# A nanobody against a BLUF domain protein

The surface this nanobody covers belongs to a BLUF domain-containing protein from Cytophagales. It comprises the exposed side of a helix, where polar and aliphatic side chains mingle, and an adjoining region of strand, loop and helix rich in aromatic residues and methionine.

Target sequence: MEHCIVYLSYLRPQVNESELVRLLTQSRQNNQQAGITGVMLSVRGSILQVLEGPKQTVEALYHRIQSDNRHFKISTVVDRPIQQRLFADMAMGYETISSQQLDQIRSLVDLEQPDGLDRQSQDALLLRTIRLFYQSNRFN

Starting nanobody: QVQLQESGGGLVQAGGSLRLSCAVSGIIFSRANVYWYRQAPGKQRELVAIIVSSGIAAYADSAKGRFTISRDNTKNTVYLQMDNLKPEDTAVYYCNADRRLREYWGQGTQVTVSS

This is the structural model for those sequences.
Amino acid sequence: MEHCIVYLSYLRPQVNESELVRLLTQSRQNNQQAGITGVMLSVRGSILQVLEGPKQTVEALYHRIQSDNRHFKISTVVDRPIQQRLFADMAMGYETISSQQLDQIRSLVDLEQPDGLDRQSQDALLLRTIRLFYQSNRFN
Amino acid sequence: QVQLQESGGGLVQAGGSLRLSCAVSGIIFSRANVYWYRQAPGKQRELVAIIVSSGIAAYADSAKGRFTISRDNTKNTVYLQMDNLKPEDTAVYYCNADRRLREYWGQGTQVTVSS
Repeated sequence: MEHCIVYLSYLRPQVNESELVRLLTQSRQNNQQAGITGVMLSVRGSILQVLEGPKQTVEALYHRIQSDNRHFKISTVVDRPIQQRLFADMAMGYETISSQQLDQIRSLVDLEQPDGLDRQSQDALLLRTIRLFYQSNRFN
Repeated sequence: QVQLQESGGGLVQAGGSLRLSCAVSGIIFSRANVYWYRQAPGKQRELVAIIVSSGIAAYADSAKGRFTISRDNTKNTVYLQMDNLKPEDTAVYYCNADRRLREYWGQGTQVTVSS
């Protein structure tokens, strides 16, 4: 069963872009072997990461990520089964996004969203929004 | 359309050096991340090195200290300088770039290291 975890991490100040690129290297190596795909979106001391793959594999990876001391806070945004991967061709994509783009993503997962959207529908909207930001090249 | 063209492969004796090039067209190169992979006969394709759009590089353990990835945005080209080559470095080397949720692959260039 395919599974998706999206998380937001607040990084310790010592973590710079060199450290993120080393993480990207490890992720692309490990994800290829494990059948995991996803993207890492970087913004001012934070990352938003999408992980897709077999449920047990994605959960084990996320547990290891939660134990990594380079975060001082980590929040699970999406944790659910999916029918089809959004980033199936990407062992781990990497892009820098703006604070405005991150705020737009956060507003989609805020508990203050209008009544009538269930958790599954909210998660699907978030994943499509992340895909569109990554695909649209909104910095152009 | 996006094109990645590797060159610079060949036959070299152990301890020697080669410089691979990957010419990239059809995407905004300065915003692309570029990767070198290799695949030896009968083995899975494996990552060798990464250079992201900002120019920051990282390496797989097998490449550290021997290989250097670099980019020239004026020529839309990524390089892999491979020094102190070993027979186990024999593989087809592939250039890979990601941009806008898509990955693009070159055709590969053969590197053969004789003992």

All structures and binding effects described here come from computation, not experiment. Residues are numbered sequentially along each chain, without an antibody numbering scheme. Each candidate is made from the best design so far, the incumbent, and compared with it. Edits are always to the nanobody, whose three binding loops are called CDR1, CDR2 and CDR3.

## 1. Leu101Glu

Leu101 in CDR3 rests against the target's Phe87, Arg131, Tyr134 and Gln135. Glutamate here is predicted to weaken binding. It forms a salt bridge with Arg131 and a hydrogen bond to Gln135, while the nanobody's Arg100 gains a backbone hydrogen bond to Tyr134. These apparently cannot repay the lost packing against both aromatic rings.

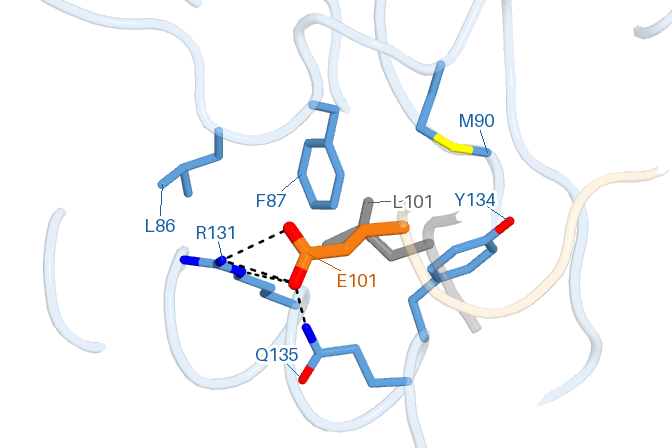
Leu101Glu near target Phe87, Arg131, Tyr134 and Gln135, with the old side chain gray, the new one orange and target residues blue. Throughout, dashed lines are the polar contacts of just the one model drawn; only those that persist from model to model count as bonds in the text.

## 2. Ile56Asp

Ile56 in CDR2 lies against Glu17, Ser18 and Val21 of the target helix. The edit is predicted to impair binding severely, and no reliable pose emerges. Aspartate probably fails to cover Val21, and it brings a negative charge toward Glu17.

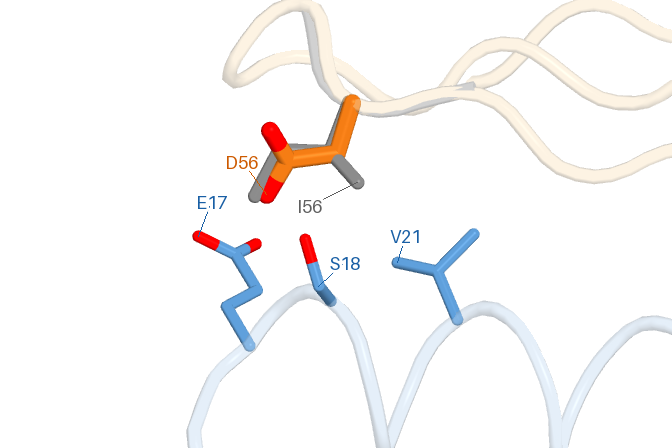
Ile56Asp, overlaid on the incumbent's pose, beside target Glu17, Ser18 and Val21.

## 3. Arg31Ser and Val52Gly

Arg31 in CDR1 contacts the target's Asn140, and Val52 in CDR2 meets its Val21 and Tyr94. Together the edits are predicted to weaken binding greatly, leaving the placement uncertain. Glycine could open a gap in a hydrophobic contact, but either edit may be responsible.

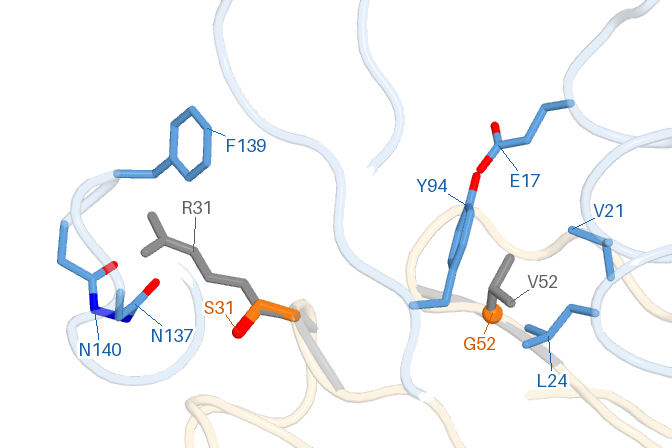
Arg31Ser and Val52Gly, overlaid on the incumbent's pose, with target Val21, Tyr94 and Asn140.

## 4. Arg100Tyr

Arg100 in CDR3 only grazes the target's Glu95, Tyr134, Gln135 and Asn140. Tyrosine is predicted to impair binding, although its ring settles against Phe139. The contacts offer no clear explanation; a flexible, positive side chain may simply suit this edge better.

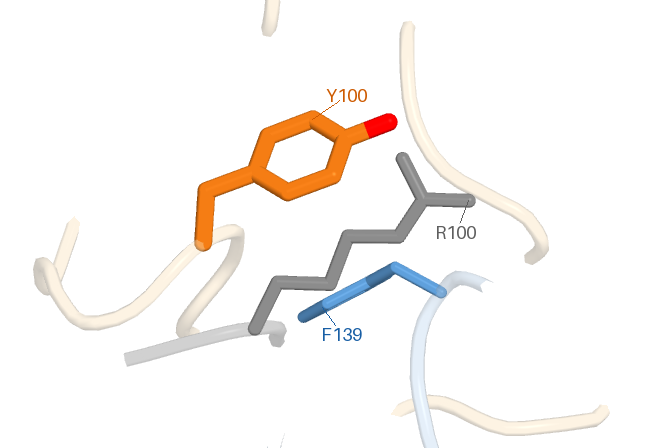
Arg100Tyr beside target Phe139, with the earlier nanobody overlaid on the new pose.

## 5. Ile28Leu and Tyr35Leu

In CDR1, Ile28 brushes the target's Asn140, while Tyr35 both packs against and hydrogen-bonds to the target's Arg28. This candidate is predicted to weaken binding sharply and has no dependable pose. Losing the tyrosine's ring and hydroxyl is a plausible cause, though the edits are not separated.

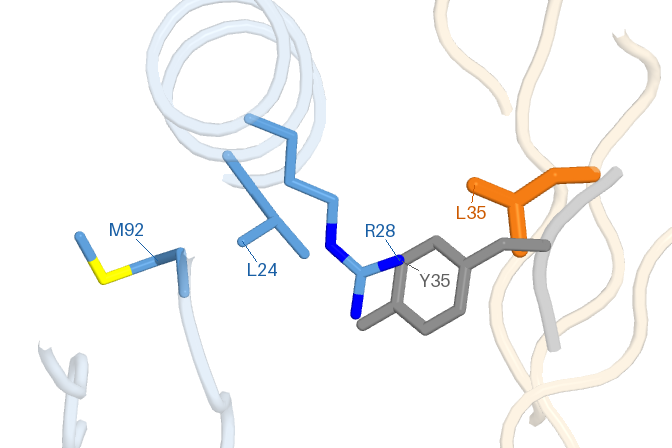
Tyr35Leu with target Leu24, Arg28 and Met92.

## 6. Tyr35Phe and Arg100Phe

These edits remove the hydroxyl that Tyr35 offers the target's Arg28 and replace the lightly engaged Arg100 with a ring. The pair is predicted to impair binding greatly, with no credible complex. The missing hydroxyl may matter, but an aromatic residue at 100 was already unfavorable in candidate 4.

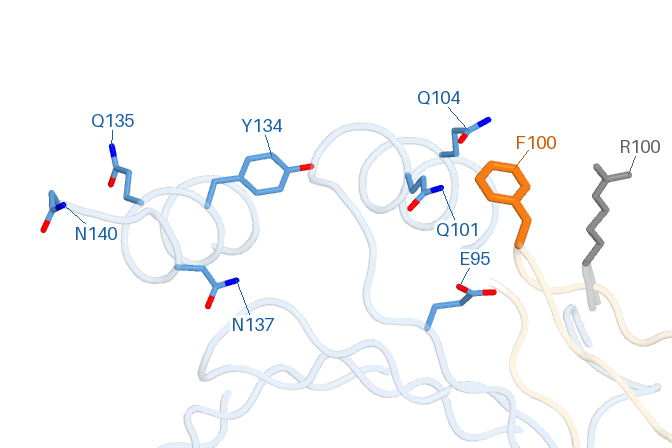
Arg100Phe near target Glu95, Tyr134, Gln135 and Asn140.

## 7. Leu101Tyr

A larger, aromatic side chain replaces the leucine beside the target's Phe87 and Tyr134. This single edit is predicted to weaken binding drastically, and the pose becomes unreliable. Taken with the glutamate result, it suggests a site that prefers a nonpolar side chain of moderate size.

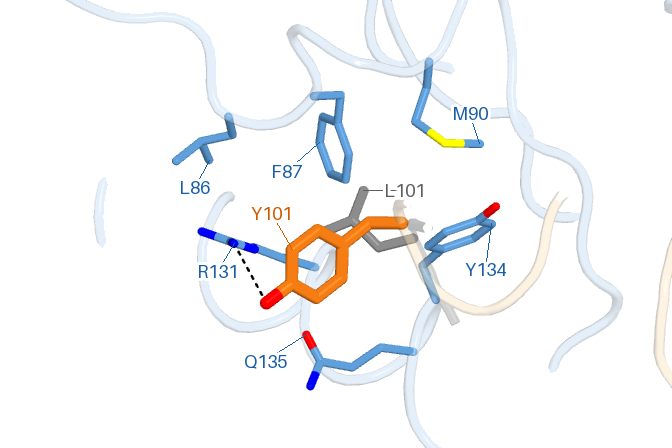
Leu101Tyr among target Phe87, Met90, Arg131 and Tyr134.

## 8. Tyr35Asn and Ser54Gly

Tyr35 engages the target's Arg28, and Ser54 in CDR2 hydrogen-bonds to its Glu17. Changing both is predicted to impair binding severely, and the nanobody finds no settled position. Asparagine probably lacks tyrosine's reach and glycine has no hydroxyl, so two polar contacts are at risk together.

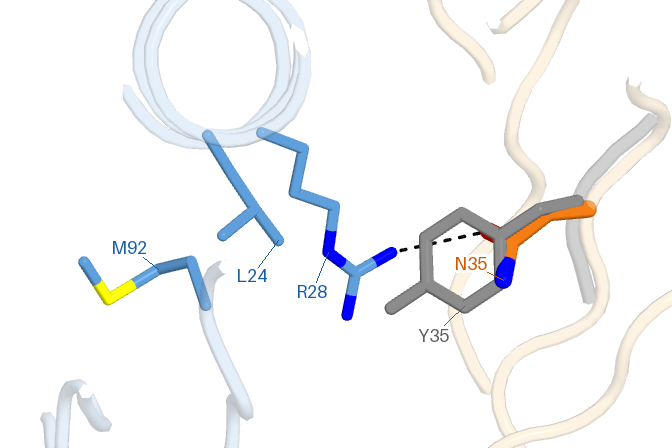
Tyr35Asn with target Leu24, Arg28 and Met92.

## 9. Ser54Tyr

Tyrosine keeps a hydroxyl at the position where serine bonds to the target's Glu17. The edit is predicted to weaken binding greatly, yielding no trustworthy pose. The hydroxyl now lies much farther from the backbone, and the ring may crowd the target.

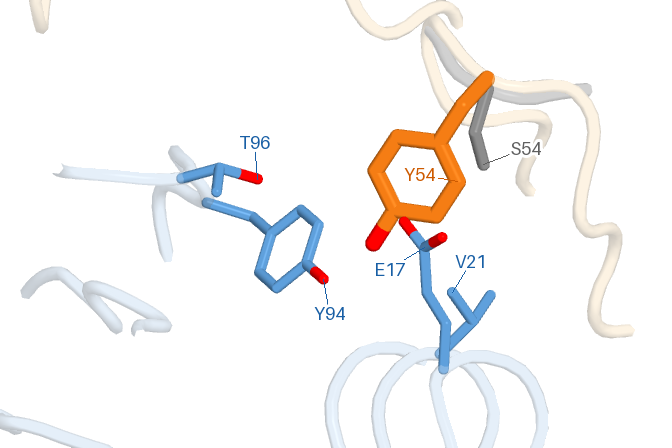
Ser54Tyr, overlaid on the incumbent's pose, near target Glu17, Val21 and Tyr94.

## 10. Ile56Ser and Arg102Ala

Ile56 covers the target's Glu17, Ser18 and Val21, whereas Arg102 in CDR3 scarcely reaches its Met90. The combination is predicted to impair binding heavily, with the pose left unresolved. A polar residue at 56 may again be costly, although the arginine's share is unknown.

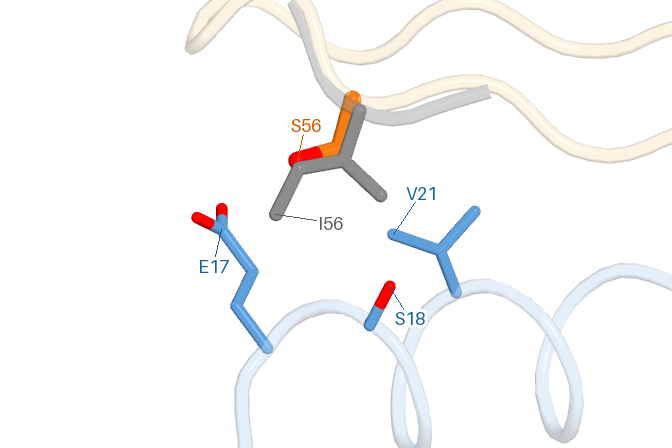
Ile56Ser beside target Glu17, Ser18 and Val21.

## 11. Arg100Tyr and Arg102Phe

Aromatic residues replace two CDR3 arginines that make only glancing contact, near the target's Tyr134 and Met90 respectively. The pair is predicted to weaken binding greatly and gives no convincing pose. Arg100Tyr alone was less damaging, so Arg102Phe appears to add to the cost in this setting, for reasons the contacts do not reveal.

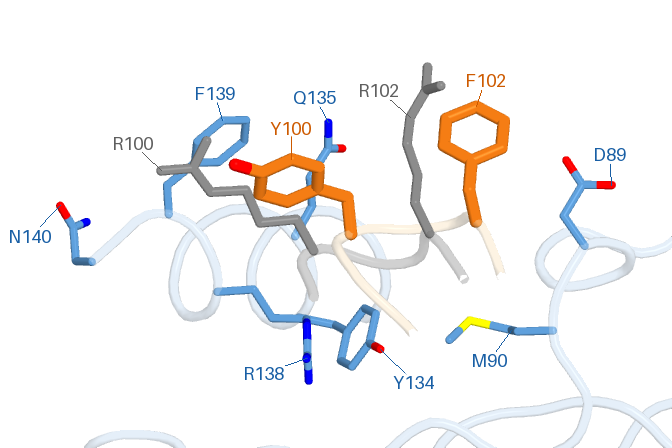
Arg100Tyr and Arg102Phe near target Asp89, Met90, Tyr134 and Phe139.

## 12. Ala58Asp

Ala58 in CDR2 sits against Val21 and Arg22 of the target helix. Aspartate is predicted to strengthen binding, and this candidate becomes the incumbent. Asp58 gives up Val21, packs against Arg22 and Thr25, and hydrogen-bonds to Thr25. That bond probably helps, as may the nearby positive charge of Arg22, although no salt bridge is seen.

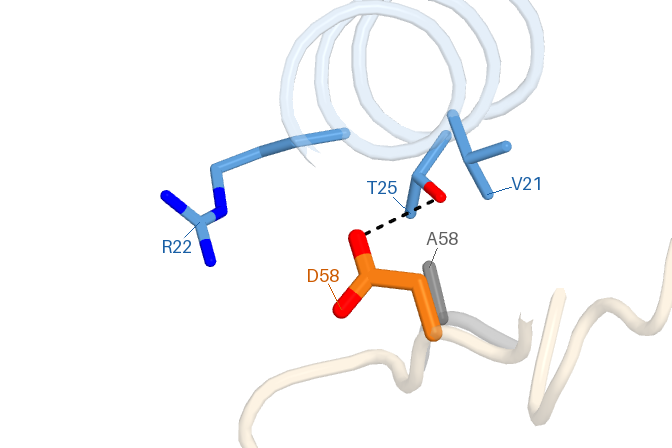
Ala58Asp with target Val21, Arg22 and Thr25.

## 13. Tyr35Asp and Leu101Val

In the incumbent, which now carries Asp58, Tyr35 packs against the target's Arg28 and Leu101 against its Phe87 and Tyr134. Shortening both is predicted to impair binding severely, and no reliable pose results. Aspartate complements arginine in charge, but lost packing at either site could outweigh that attraction.

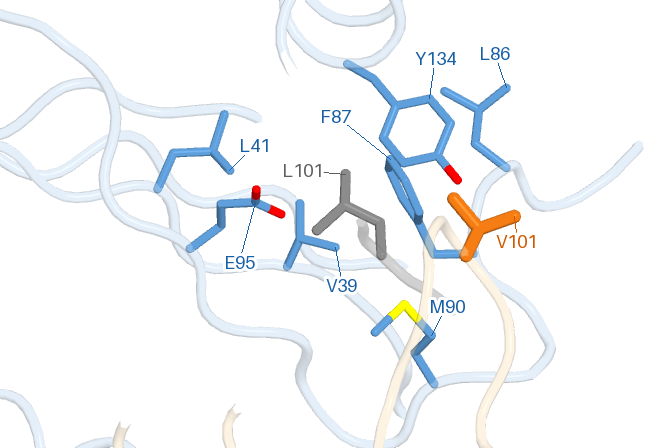
Leu101Val, overlaid on the incumbent's pose, among target Val39, Leu41, Phe87 and Tyr134.

## 14. Arg100Ile

Arg100 now skims the target's Tyr134, Arg138 and Phe139. Isoleucine is predicted to weaken binding. It packs against Gln135 and Phe139, and the nanobody's Asp98 gains a backbone hydrogen bond to Arg138, but Ile28 in CDR1 loses contact with Asn140. As with tyrosine, added packing here seems a poor exchange for the arginine.

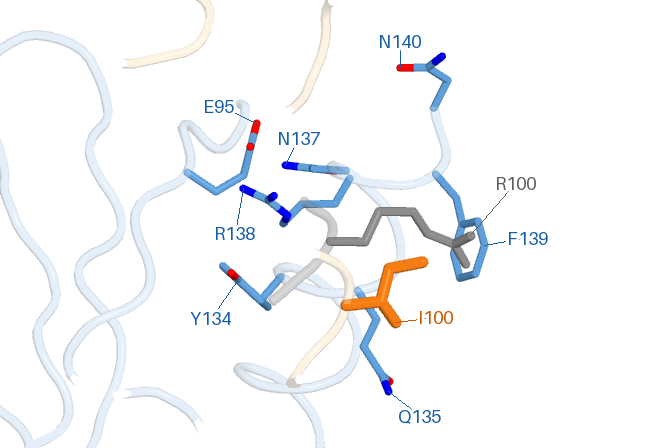
Arg100Ile near target Tyr134, Gln135, Arg138 and Phe139.

## 15. Ser54Tyr and Leu101Gly

Ser54 bonds to the target's Glu17, while Leu101 lies against its Phe87 and Tyr134. This candidate is predicted to impair binding greatly and lacks a dependable pose. Ser54Tyr was very damaging alone, so the result says little about glycine, though removing the leucine side chain presumably sacrifices packing.

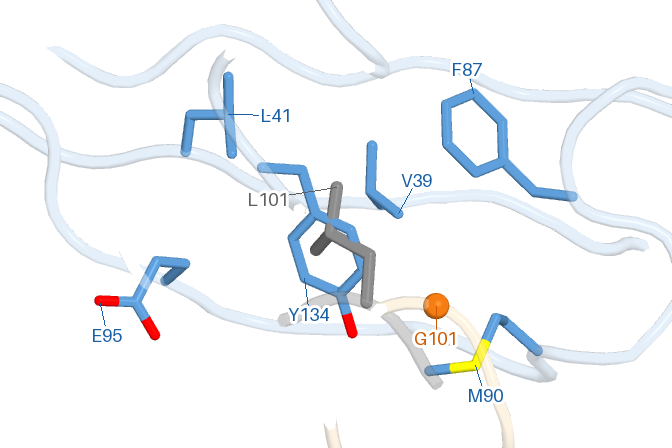
Leu101Gly among target Val39, Leu41, Phe87 and Tyr134.

## 16. Ile56Val and Tyr59Arg

Both edits fall in CDR2, where Ile56 meets the target's Glu17, Ser18 and Val21 and Tyr59 grazes its Thr25. They are predicted to leave binding essentially unchanged, and the incumbent stays. Val56 keeps all of isoleucine's partners, and Arg59 only brushes Arg22 and Thr25. Valine seems to preserve the nonpolar cover that aspartate and serine cannot offer.

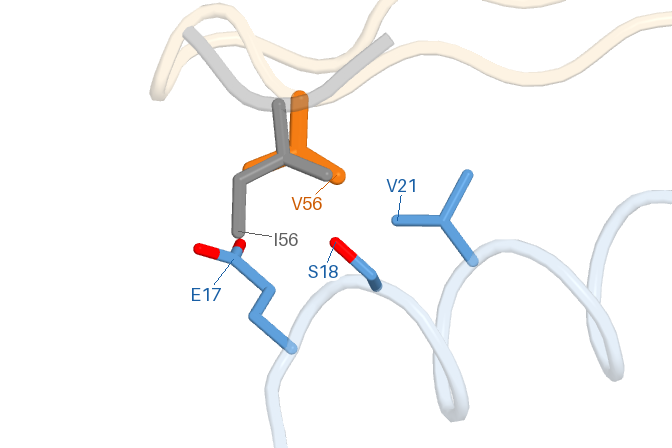
Ile56Val beside target Glu17, Ser18 and Val21.

## 17. Asn96Trp and Arg100Trp

In CDR3, Asn96 hydrogen-bonds to the target's Arg28, and Arg100 lies loosely near its Tyr134 and Phe139. Two tryptophans are predicted to weaken binding drastically, leaving no credible pose. Bulk at 96 could disrupt the polar contacts around Arg28, but the other replacements at 100 also fared poorly.

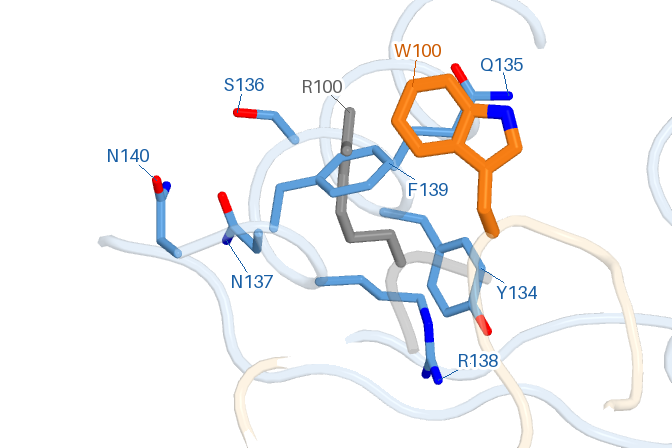
Arg100Trp near target Tyr134, Asn137, Arg138 and Phe139.

## 18. Ile56Val and Glu103Ala

Ile56 contacts the target's Glu17, Ser18 and Val21, while Glu103 in CDR3 forms a salt bridge with its Arg28 and packs against Met90. The pair is predicted to improve binding, and both edits enter the incumbent. Val56 retains the same partners, Ala103 just brushes Asp89 and Met90, and the nanobody's Asp98 gains a hydrogen bond to the backbone of the target's Tyr94.

Asp98 still pairs with Arg28, so the lost salt bridge may have been dispensable, and removing a negative charge near Asp98 may let CDR3 settle better. Candidate 16 hints that valine is neutral, but neither edit is tested alone.

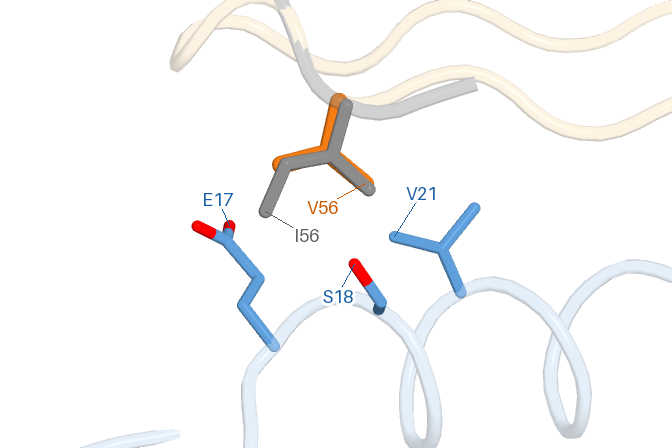
Ile56Val with target Glu17, Ser18 and Val21.

## The resulting design

Candidate 18 is the best design overall, carrying Ile56Val, Ala58Asp and Glu103Ala. Together these edits are predicted to strengthen binding greatly over the starting nanobody, and the interface is modelled with confidence.

Final nanobody: QVQLQESGGGLVQAGGSLRLSCAVSGIIFSRANVYWYRQAPGKQRELVAIIVSSGVADYADSAKGRFTISRDNTKNTVYLQMDNLKPEDTAVYYCNADRRLRAYWGQGTQVTVSS

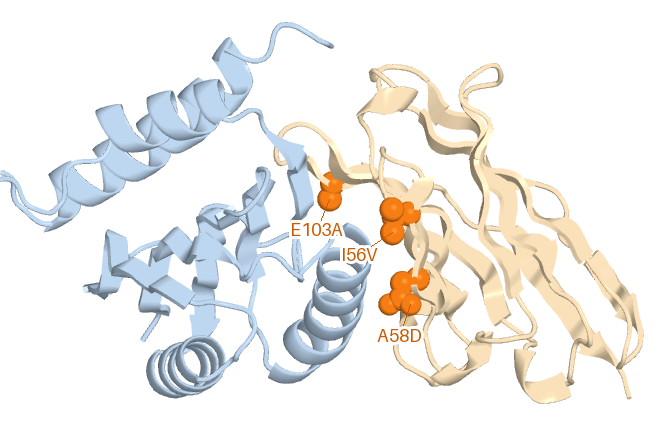
The whole final complex, with the target pale blue, the nanobody pale orange and the side chains that differ from the start as orange spheres.

## What this target wants from a binder

The predictions favor surrounding the target's Arg28 with the nanobody's Tyr35 for packing, Tyr37 and Asn96 for hydrogen bonds, and Asp98 for a salt bridge. A second acidic partner at 103 appears unnecessary, and alanine serves there. Every candidate that replaces Tyr35 fares badly, though always alongside another edit.

Along the same helix, the favored design sets nonpolar Leu47, Ile50 and Val52 against the target's Val21, Leu24 and Thr25. Position 56 suits valine or isoleucine, position 54 a small serine that bonds to Glu17, and position 58 an aspartate that bonds to Thr25.

Beside the helix, the nanobody's Asn33 and Asp98 bond to the backbone of the target's Tyr94, and Arg99 pairs with its Glu95. Leucine is preferred at 101, where it finally packs against the target's Val39, Leu41 and Phe87. Arginine is preferred at 100, with its backbone bonded to Glu95 and contacts to Tyr134 and Asn137.

The predictions argue against aspartate at 56, tyrosine at 54, glutamate or tyrosine at 101, and aromatic or aliphatic replacements at 100. They favor preserving close nonpolar fit and adding polar groups where a partner lies within reach.